# Fitting a nanobody to a YggU family protein

How can a binder grip a surface where charged and greasy side chains lie side by side? This site on a YggU family protein from Blumeria, formed largely of strands, poses that problem: covering hydrophobic groups is favorable, but stripping water from the charges beside them is costly.

Target sequence: MFTTPYRKISAIKYIGNRILLQCQIKTGVAMVRSGIISVSDDQVKIGVIAQPRDSEANSEVCRVLSELFKCPMSDVEIVRGHKSRVKRLAIMQIGVKWGDNVEKITTEIRNKLEQAVNK

Starting nanobody: EVQLVESGGGLVQPGGSLRLSCAASDYTFSNLLIGWYRQAPGKGREFVAAISDSGRINYADSVKGRFTISRDNSKNTVYLQMNSLRAEDTAVYYCAAVNVDNLSTTYWGQGTQVTVSS

Here is the predicted structure of the unmutated complex.
Amino acid sequence: MFTTPYRKISAIKYIGNRILLQCQIKTGVAMVRSGIISVSDDQVKIGVIAQPRDSEANSEVCRVLSELFKCPMSDVEIVRGHKSRVKRLAIMQIGVKWGDNVEKITTEIRNKLEQAVNK
Amino acid sequence: EVQLVESGGGLVQPGGSLRLSCAASDYTFSNLLIGWYRQAPGKGREFVAAISDSGRINYADSVKGRFTISRDNSKNTVYLQMNSLRAEDTAVYYCAAVNVDNLSTTYWGQGTQVTVSS
Repeated sequence: MFTTPYRKISAIKYIGNRILLQCQIKTGVAMVRSGIISVSDDQVKIGVIAQPRDSEANSEVCRVLSELFKCPMSDVEIVRGHKSRVKRLAIMQIGVKWGDNVEKITTEIRNKLEQAVNK
Repeated sequence: EVQLVESGGGLVQPGGSLRLSCAASDYTFSNLLIGWYRQAPGKGREFVAAISDSGRINYADSVKGRFTISRDNSKNTVYLQMNSLRAEDTAVYYCAAVNVDNLSTTYWGQGTQVTVSS
């Protein structure tokens, strides 16, 4: 008996000692709503106080992730979507030990993001 | 879609050097985050080094200062220069890649054996 492969669309990928996130940015949110808004199968929604096209939106996104994953802002990179609400983020995990089971690592990262929803 | 082929493995004495190559078959090479992993018999797969599509590099602590990763986009190839090899570096070395524009799939090579033996 073989198991049917389930289809997985992931907002989260861990490879090369990096966390890669598919993000959708909601600008102009109130301070109490800033941070991780939701985590779905295919995206992490992040709220930032900065207005659309404000140069500070990208820095605010990186700060949210830097604080959540407790790494310097220089370890957080917008690799795609600098001028888009849909962004691909890379978070380098220098010196962090996540183990060797990719599925467990992905689950731990998802749990950390979900625990951060609405702070 | 993306096929990765490793080469350059072999038998070498402690203190020796080897250069591994990971050649990609796809025109999207410039969008790839590419890394090296290794697996010794009876052990889990271990991260070695990675280089992003923008050229940003990181290493595992166990190889830092001895191994150098680089990429040549004109040849669709990533290299791992391994110097000062030790017995503990003996493993099958795998190249892995993700297209940063499409995170759905991780691509793996079939591996190349590195044996460090006196």

All structures and binding outcomes here are computed, not measured. Numbering runs sequentially along each chain, without an antibody scheme. Every replacement is made in the parent, meaning the best binder so far, whose binding loops are CDR1, CDR2 and CDR3.

## 1. Positions 31 and 33

Does changing Asn31 to Ser and Leu33 to Asp, in CDR1, leave the target bound more firmly?

Yes, more firmly, by prediction. Leu33 rests against target Arg18, whereas Asp33 forms a salt bridge with it. Ser31 gives up a hydrogen bond to target Arg80. The new charge pair plausibly outweighs that loss, though the replacements are not separated here. Both carry forward.

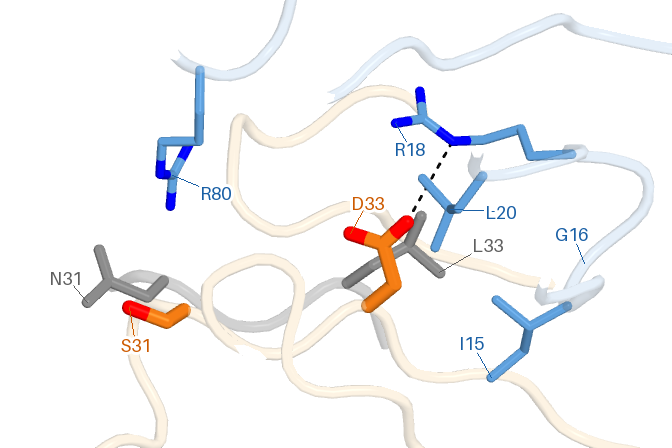
Leu33 to Asp and Asn31 to Ser near target Arg18, Leu20 and Arg80, with old side chains gray, new ones orange and target residues blue. Each close-up shows one of several predicted models, with close polar atoms joined by dashes; the text follows the consensus of the predictions, so the two can differ.

## 2. Positions 52, 53 and 54

What should Ser52 to Gly, Asp53 to Asn and Ser54 to Thr, in CDR2, do to target engagement?

Probably strengthen it, the model says. Position 53 trades a salt bridge with target Arg80 for a hydrogen bond to the target's Val79 backbone. Thr54 packs against and hydrogen-bonds to target Glu77, which the parent's serine only grazes. Position 52 stays marginal. The loop may simply fit better as a whole, and all three are kept.

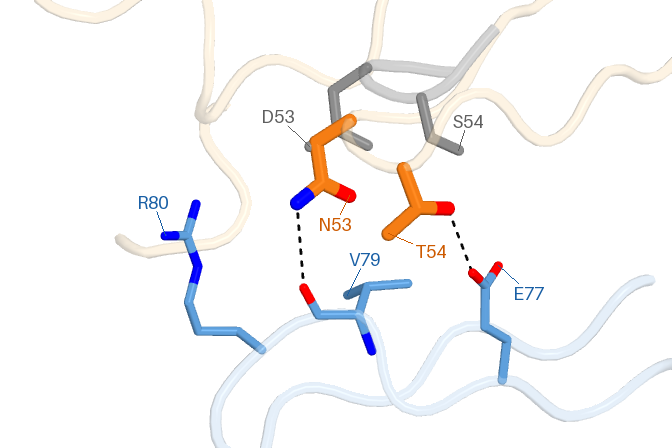
Ser54 to Thr and Asp53 to Asn beside target Glu77, Val79 and Arg80.

## 3. Position 100

If Val100 to Tyr, in CDR3, were the only difference from the parent, would binding remain the same?

No, it is predicted to increase. Valine leans on target Val79, while tyrosine also reaches target Leu20, Arg80 and Arg88. Its backbone keeps a hydrogen bond to Arg88 and adds one to target Gln22. The ring likely suits this patch because arginines, too, offer packing surfaces. Tyr100 joins the parent.

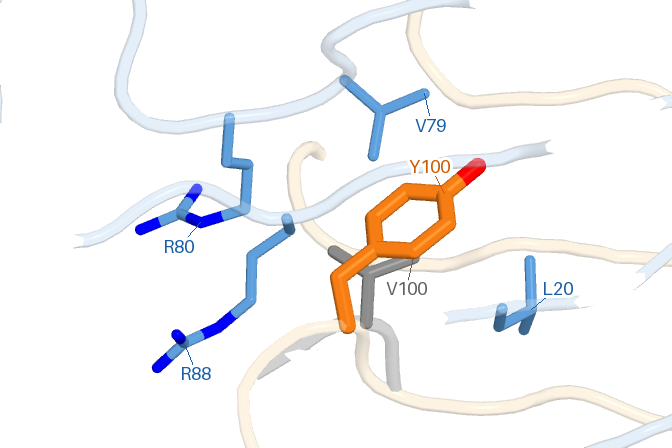
Val100 to Tyr among target Leu20, Val79, Arg80 and Arg88.

## 4. Positions 33, 98 and 106

Would Asp33 to Asn, Val98 to Thr and Thr106 to Arg make a stronger or weaker binder?

Much weaker, as modelled, with no reliable pose. Neutralizing Asp33 removes the charge that pairs with target Arg18. In CDR3, Thr98 would bring a hydroxyl toward target Ile15 and Leu20, and Arg106 a like charge toward target Lys13. Any of these could hurt.

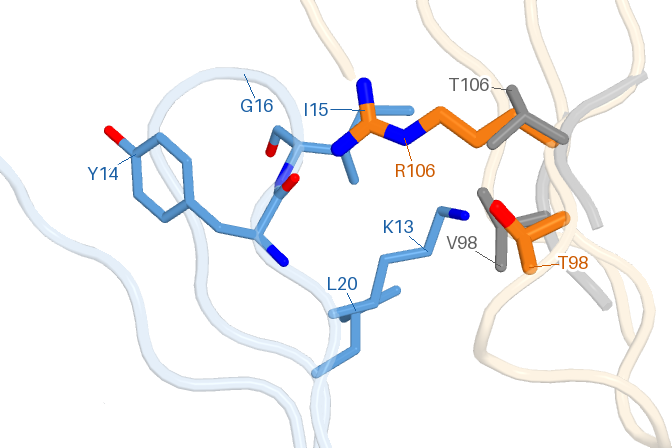
Thr106 to Arg and Val98 to Thr, laid onto the parent's pose near target Lys13, Ile15 and Leu20.

## 5. Positions 56 and 106

How do Arg56 to Lys and Thr106 to Met look for binding?

Poor; predicted binding deteriorates sharply. In CDR2, Lys56 preserves the salt bridge with target Asp75 but loses arginine's contact with target Met92. Met106 lies against target Ile15 and Gly16 instead of hydrogen-bonding to Lys13. The pose shifts, bringing binder Asp33 near target Glu77, a possible repulsion.

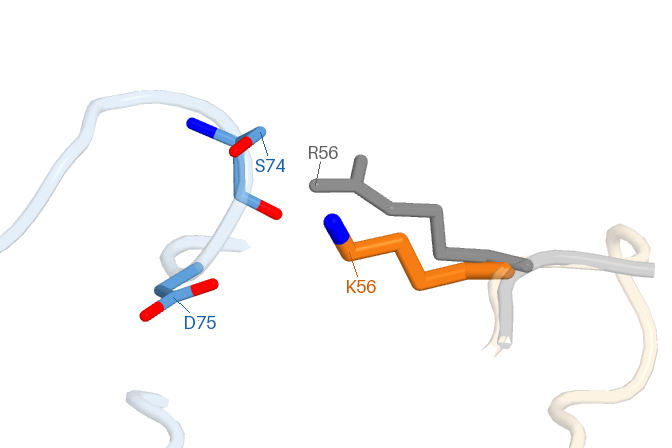
Arg56 to Lys near target Ser74 and Asp75, with the parent laid onto the new pose.

## 6. Position 33

I'm curious: does Asp33 to Val hold the target more firmly than the parent does?

No, less firmly, in the model. Valine touches target Arg18 but cannot pair with its charge, and contact with target Leu20 disappears. This lone replacement suggests that the carboxylate matters, so Asp33 stays.

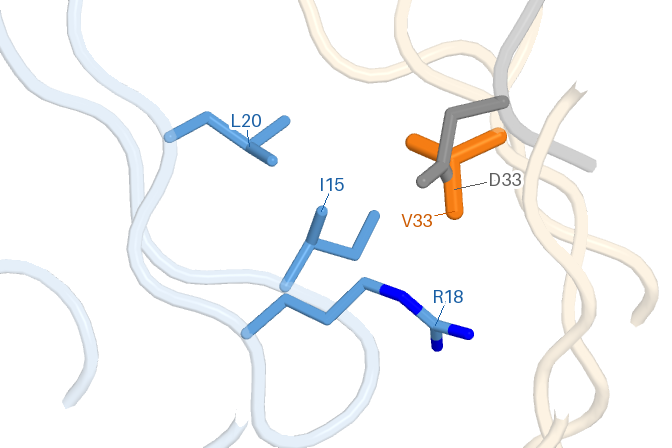
Asp33 to Val beside target Ile15, Arg18 and Leu20.

## 7. Positions 53 and 56

What consequence would you predict for Asn53 to Ile with Arg56 to Asn?

Far weaker engagement is expected. Ile53 meets target Val79 without the hydrogen bond to its backbone. Short, neutral Asn56 loses the salt bridge to target Asp75 and the hydrogen bond to the target's Ser74 backbone. CDR2 appears to need some of these polar links.

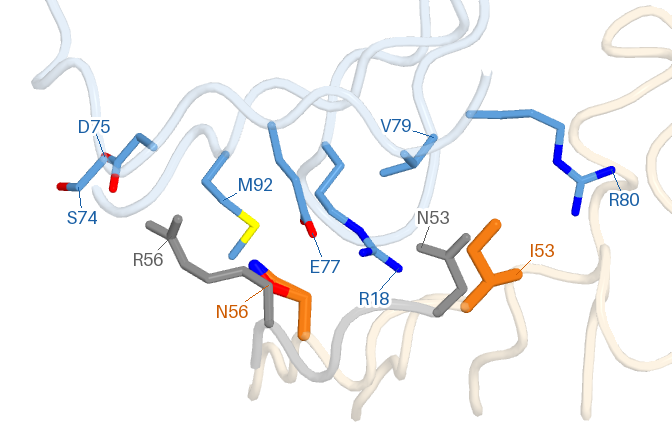
Arg56 to Asn and Asn53 to Ile near target Ser74, Asp75, Val79 and Met92.

## 8. Positions 35, 50 and 106

If Gly35 to Asn, Ala50 to Asp and Thr106 to Gly were the only differences, would binding stay the same?

No, computed binding falls steeply, and the complex becomes uncertain. Gly35 in CDR1 and Ala50 in CDR2 have little or no target contact, so the contacts say little about them. Gly106 lacks the hydroxyl that can bond to target Lys13, which may contribute.

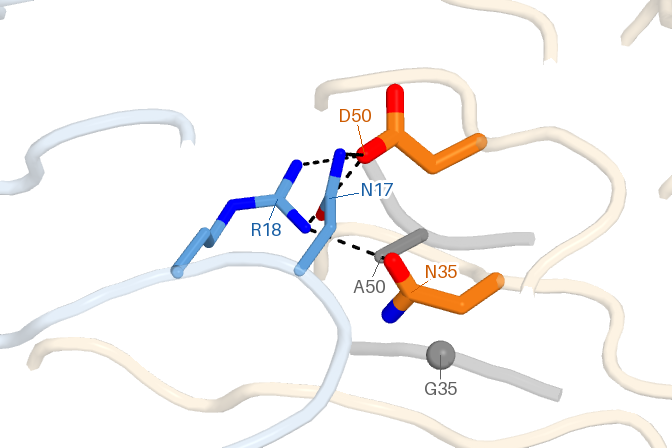
Ala50 to Asp and Gly35 to Asn near target Asn17 and Arg18.

## 9. Positions 33, 56 and 104

With Asp33 to Gln, Arg56 to Asn and Ser104 to Thr, would you call the binder stronger or weaker?

Far weaker, by prediction, and it cannot be placed dependably. Neutral amides replace the partners of target Arg18 and Asp75. That seems a likelier cause than the modest change at CDR3's Ser104, which only brushes the target.

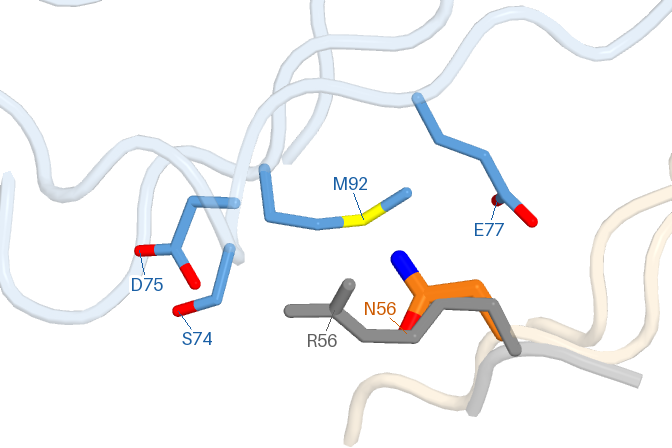
Arg56 to Asn, laid onto the parent's pose near target Ser74, Asp75 and Met92.

## 10. Positions 98, 104 and 106

How does binding look with Val98 to Asp, Ser104 to Trp and Thr106 to Tyr?

Poor; modelled binding drops greatly, leaving no trustworthy structure. Asp98 would put a charge where valine nestles against target Lys13, Ile15 and Leu20. The large rings might also crowd the area around Lys13.

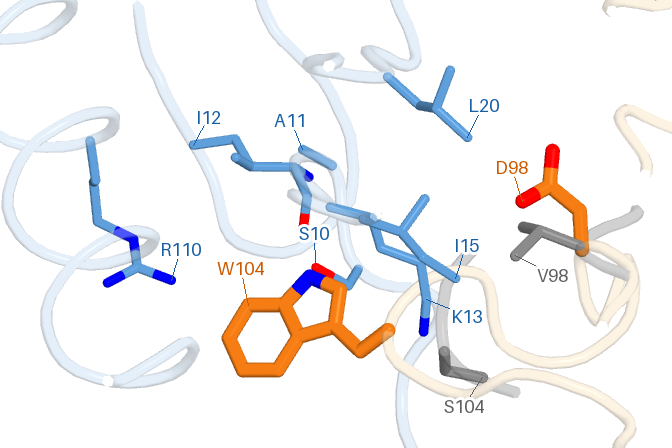
Ser104 to Trp and Val98 to Asp, laid onto the parent's pose near target Ser10, Lys13, Ile15 and Leu20.

## 11. Positions 100 and 104

Do Tyr100 to His and Ser104 to Gly give a firmer hold on the target?

No, a much looser one is predicted. His100 still lies against target Leu20, Val79 and Arg88, but exchanges packing against Arg80 for a backbone hydrogen bond and loses the bond to target Gln22. The pose shifts, and Gly104's backbone bonds to target Lys13. These mixed changes do not readily explain so large a drop.

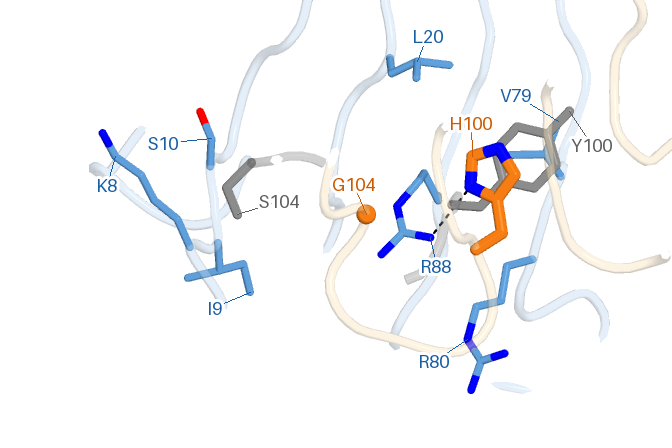
Tyr100 to His and Ser104 to Gly near target Ser10, Leu20, Val79, Arg80 and Arg88.

## 12. Position 52

What would Gly52 to Thr mean for target engagement?

Probably much weaker engagement, as the prediction settles on no clear arrangement. Gly52 has no steady target contact to lose. Perhaps a branched side chain crowds CDR2 or disfavors a backbone shape that glycine allows.

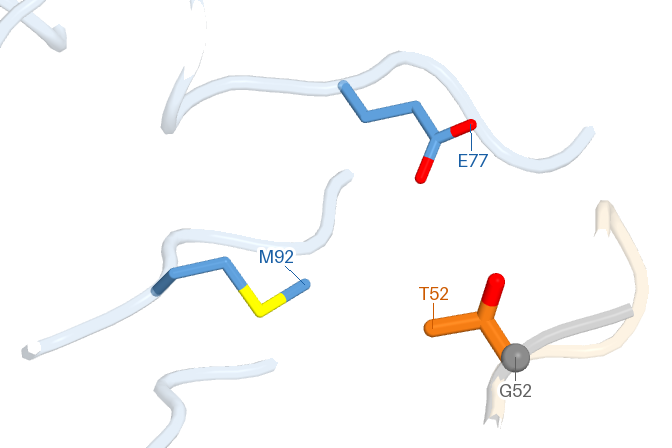
Gly52 to Thr, laid onto the parent's pose near target Glu77 and Met92.

## 13. Positions 53, 58 and 103

Would binding remain the same with Asn53 to Phe, Asn58 to Ser and Leu103 to Ile?

No, it is expected to decrease greatly. The CDR2 asparagines' hydrogen bonds to the target backbone, at Val79 and Asn17, vanish. In CDR3, Ile103 retains most of leucine's packing, though it touches target Ser10 instead of Gln22. The lost bonds are plausible causes, but none is isolated.

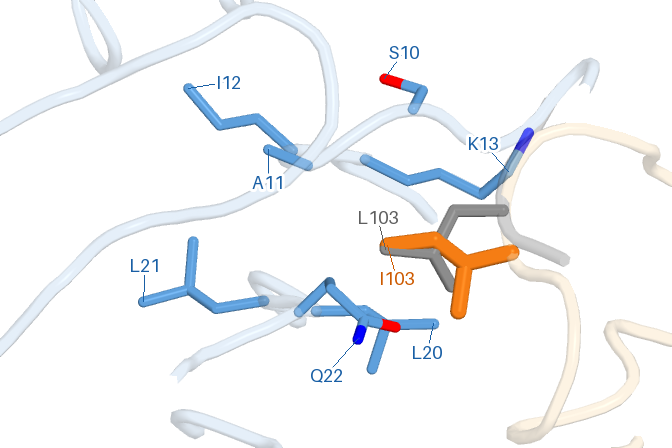
Leu103 to Ile among target Ser10, Ile12, Lys13, Leu20, Leu21 and Gln22.

## 14. Position 106

Would Thr106 to Trp alone yield a stronger or weaker binder?

A much weaker one, as computed, with its placement unresolved. Threonine hydrogen-bonds to target Lys13, and a bulky indole offers no equivalent oxygen. Every variant replacing Thr106 fares badly, suggesting that its small size, its hydroxyl or both matter.

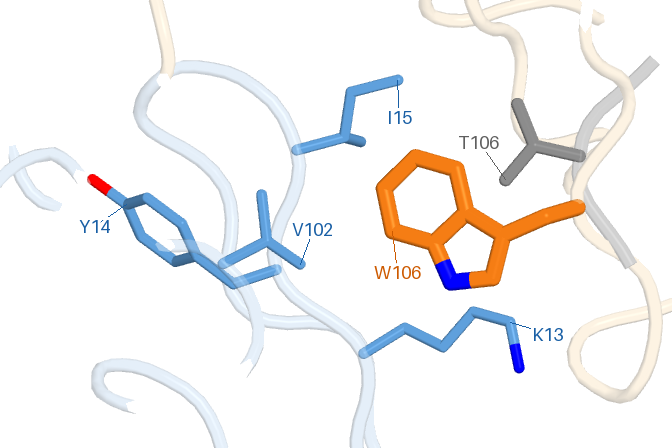
Thr106 to Trp beside target Lys13, Tyr14 and Ile15.

## 15. Position 100

How does Tyr100 to Trp look for binding?

Poor; predicted binding declines. Tryptophan covers target Leu20, Val79 and Arg88, but loses the packing against Arg80 and the backbone hydrogen bond to Arg88. Since the valine and histidine designs also trail tyrosine, fit seems to count more than size.

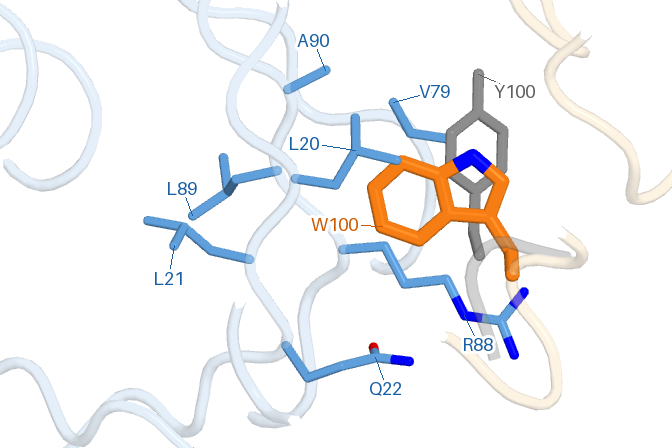
Tyr100 to Trp among target Leu20, Gln22, Val79 and Arg88.

## 16. Positions 33, 53 and 104

Do Asp33 to Gly, Asn53 to Gly and Ser104 to Glu leave the target more firmly bound?

No, far less firmly, according to a model that finds no convincing pose. The glycines remove side chains that engage target Arg18 and the target's Val79 backbone, and may loosen their loops. Any attraction between Glu104 and target Lys8 or Lys13 apparently fails to compensate.

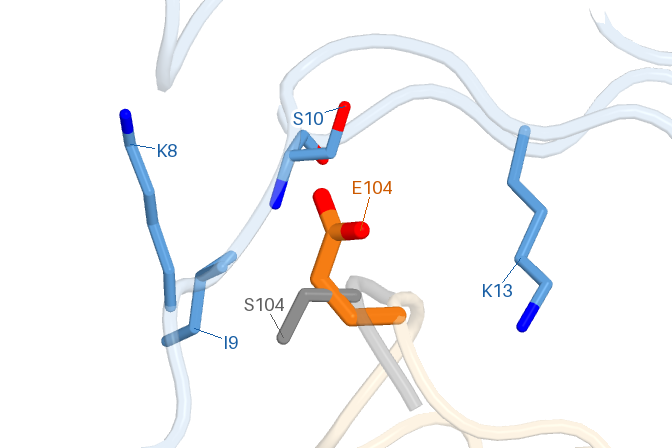
Ser104 to Glu near target Lys8, Ile9, Ser10 and Lys13.

## What does this target want from a binder?

The best design is variant 3, predicted to bind far better than the start. It carries Ser31, Asp33, Gly52, Asn53, Thr54 and Tyr100.

Its sequence: EVQLVESGGGLVQPGGSLRLSCAASDYTFSSLDIGWYRQAPGKGREFVAAIGNTGRINYADSVKGRFTISRDNSKNTVYLQMNSLRAEDTAVYYCAAVNYDNLSTTYWGQGTQVTVSS

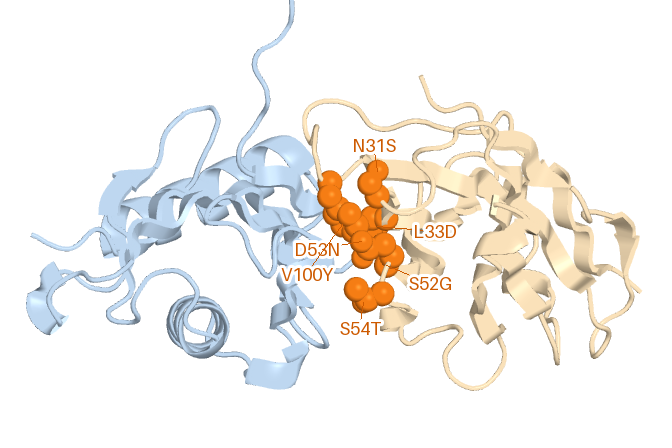
The final complex, with the target pale blue, the binder pale orange and side chains that differ from the start as orange spheres.

The predictions favor hydrophobic packing from CDR3, with Val98, Tyr100 and Leu103 gathered around target Leu20. They also favor matched charges: binder Asp33 with target Arg18, binder Arg56 with target Asp75, and binder Asp101 with target Arg80 and Arg88. Compact polar side chains on the binder add hydrogen bonds, from Asn53 and Asn58 to the target backbone, Thr54 to target Glu77, and Thr106 to target Lys13.

Single replacements support an acid at 33, glycine at 52, tyrosine at 100 and threonine at 106; the other preferences rest on grouped replacements or contacts alone. The modelled results argue against neutralizing binder positions 33 and 56, making 98 polar, swapping Asn53 for a greasy residue, or adding bulk at 52 and 106.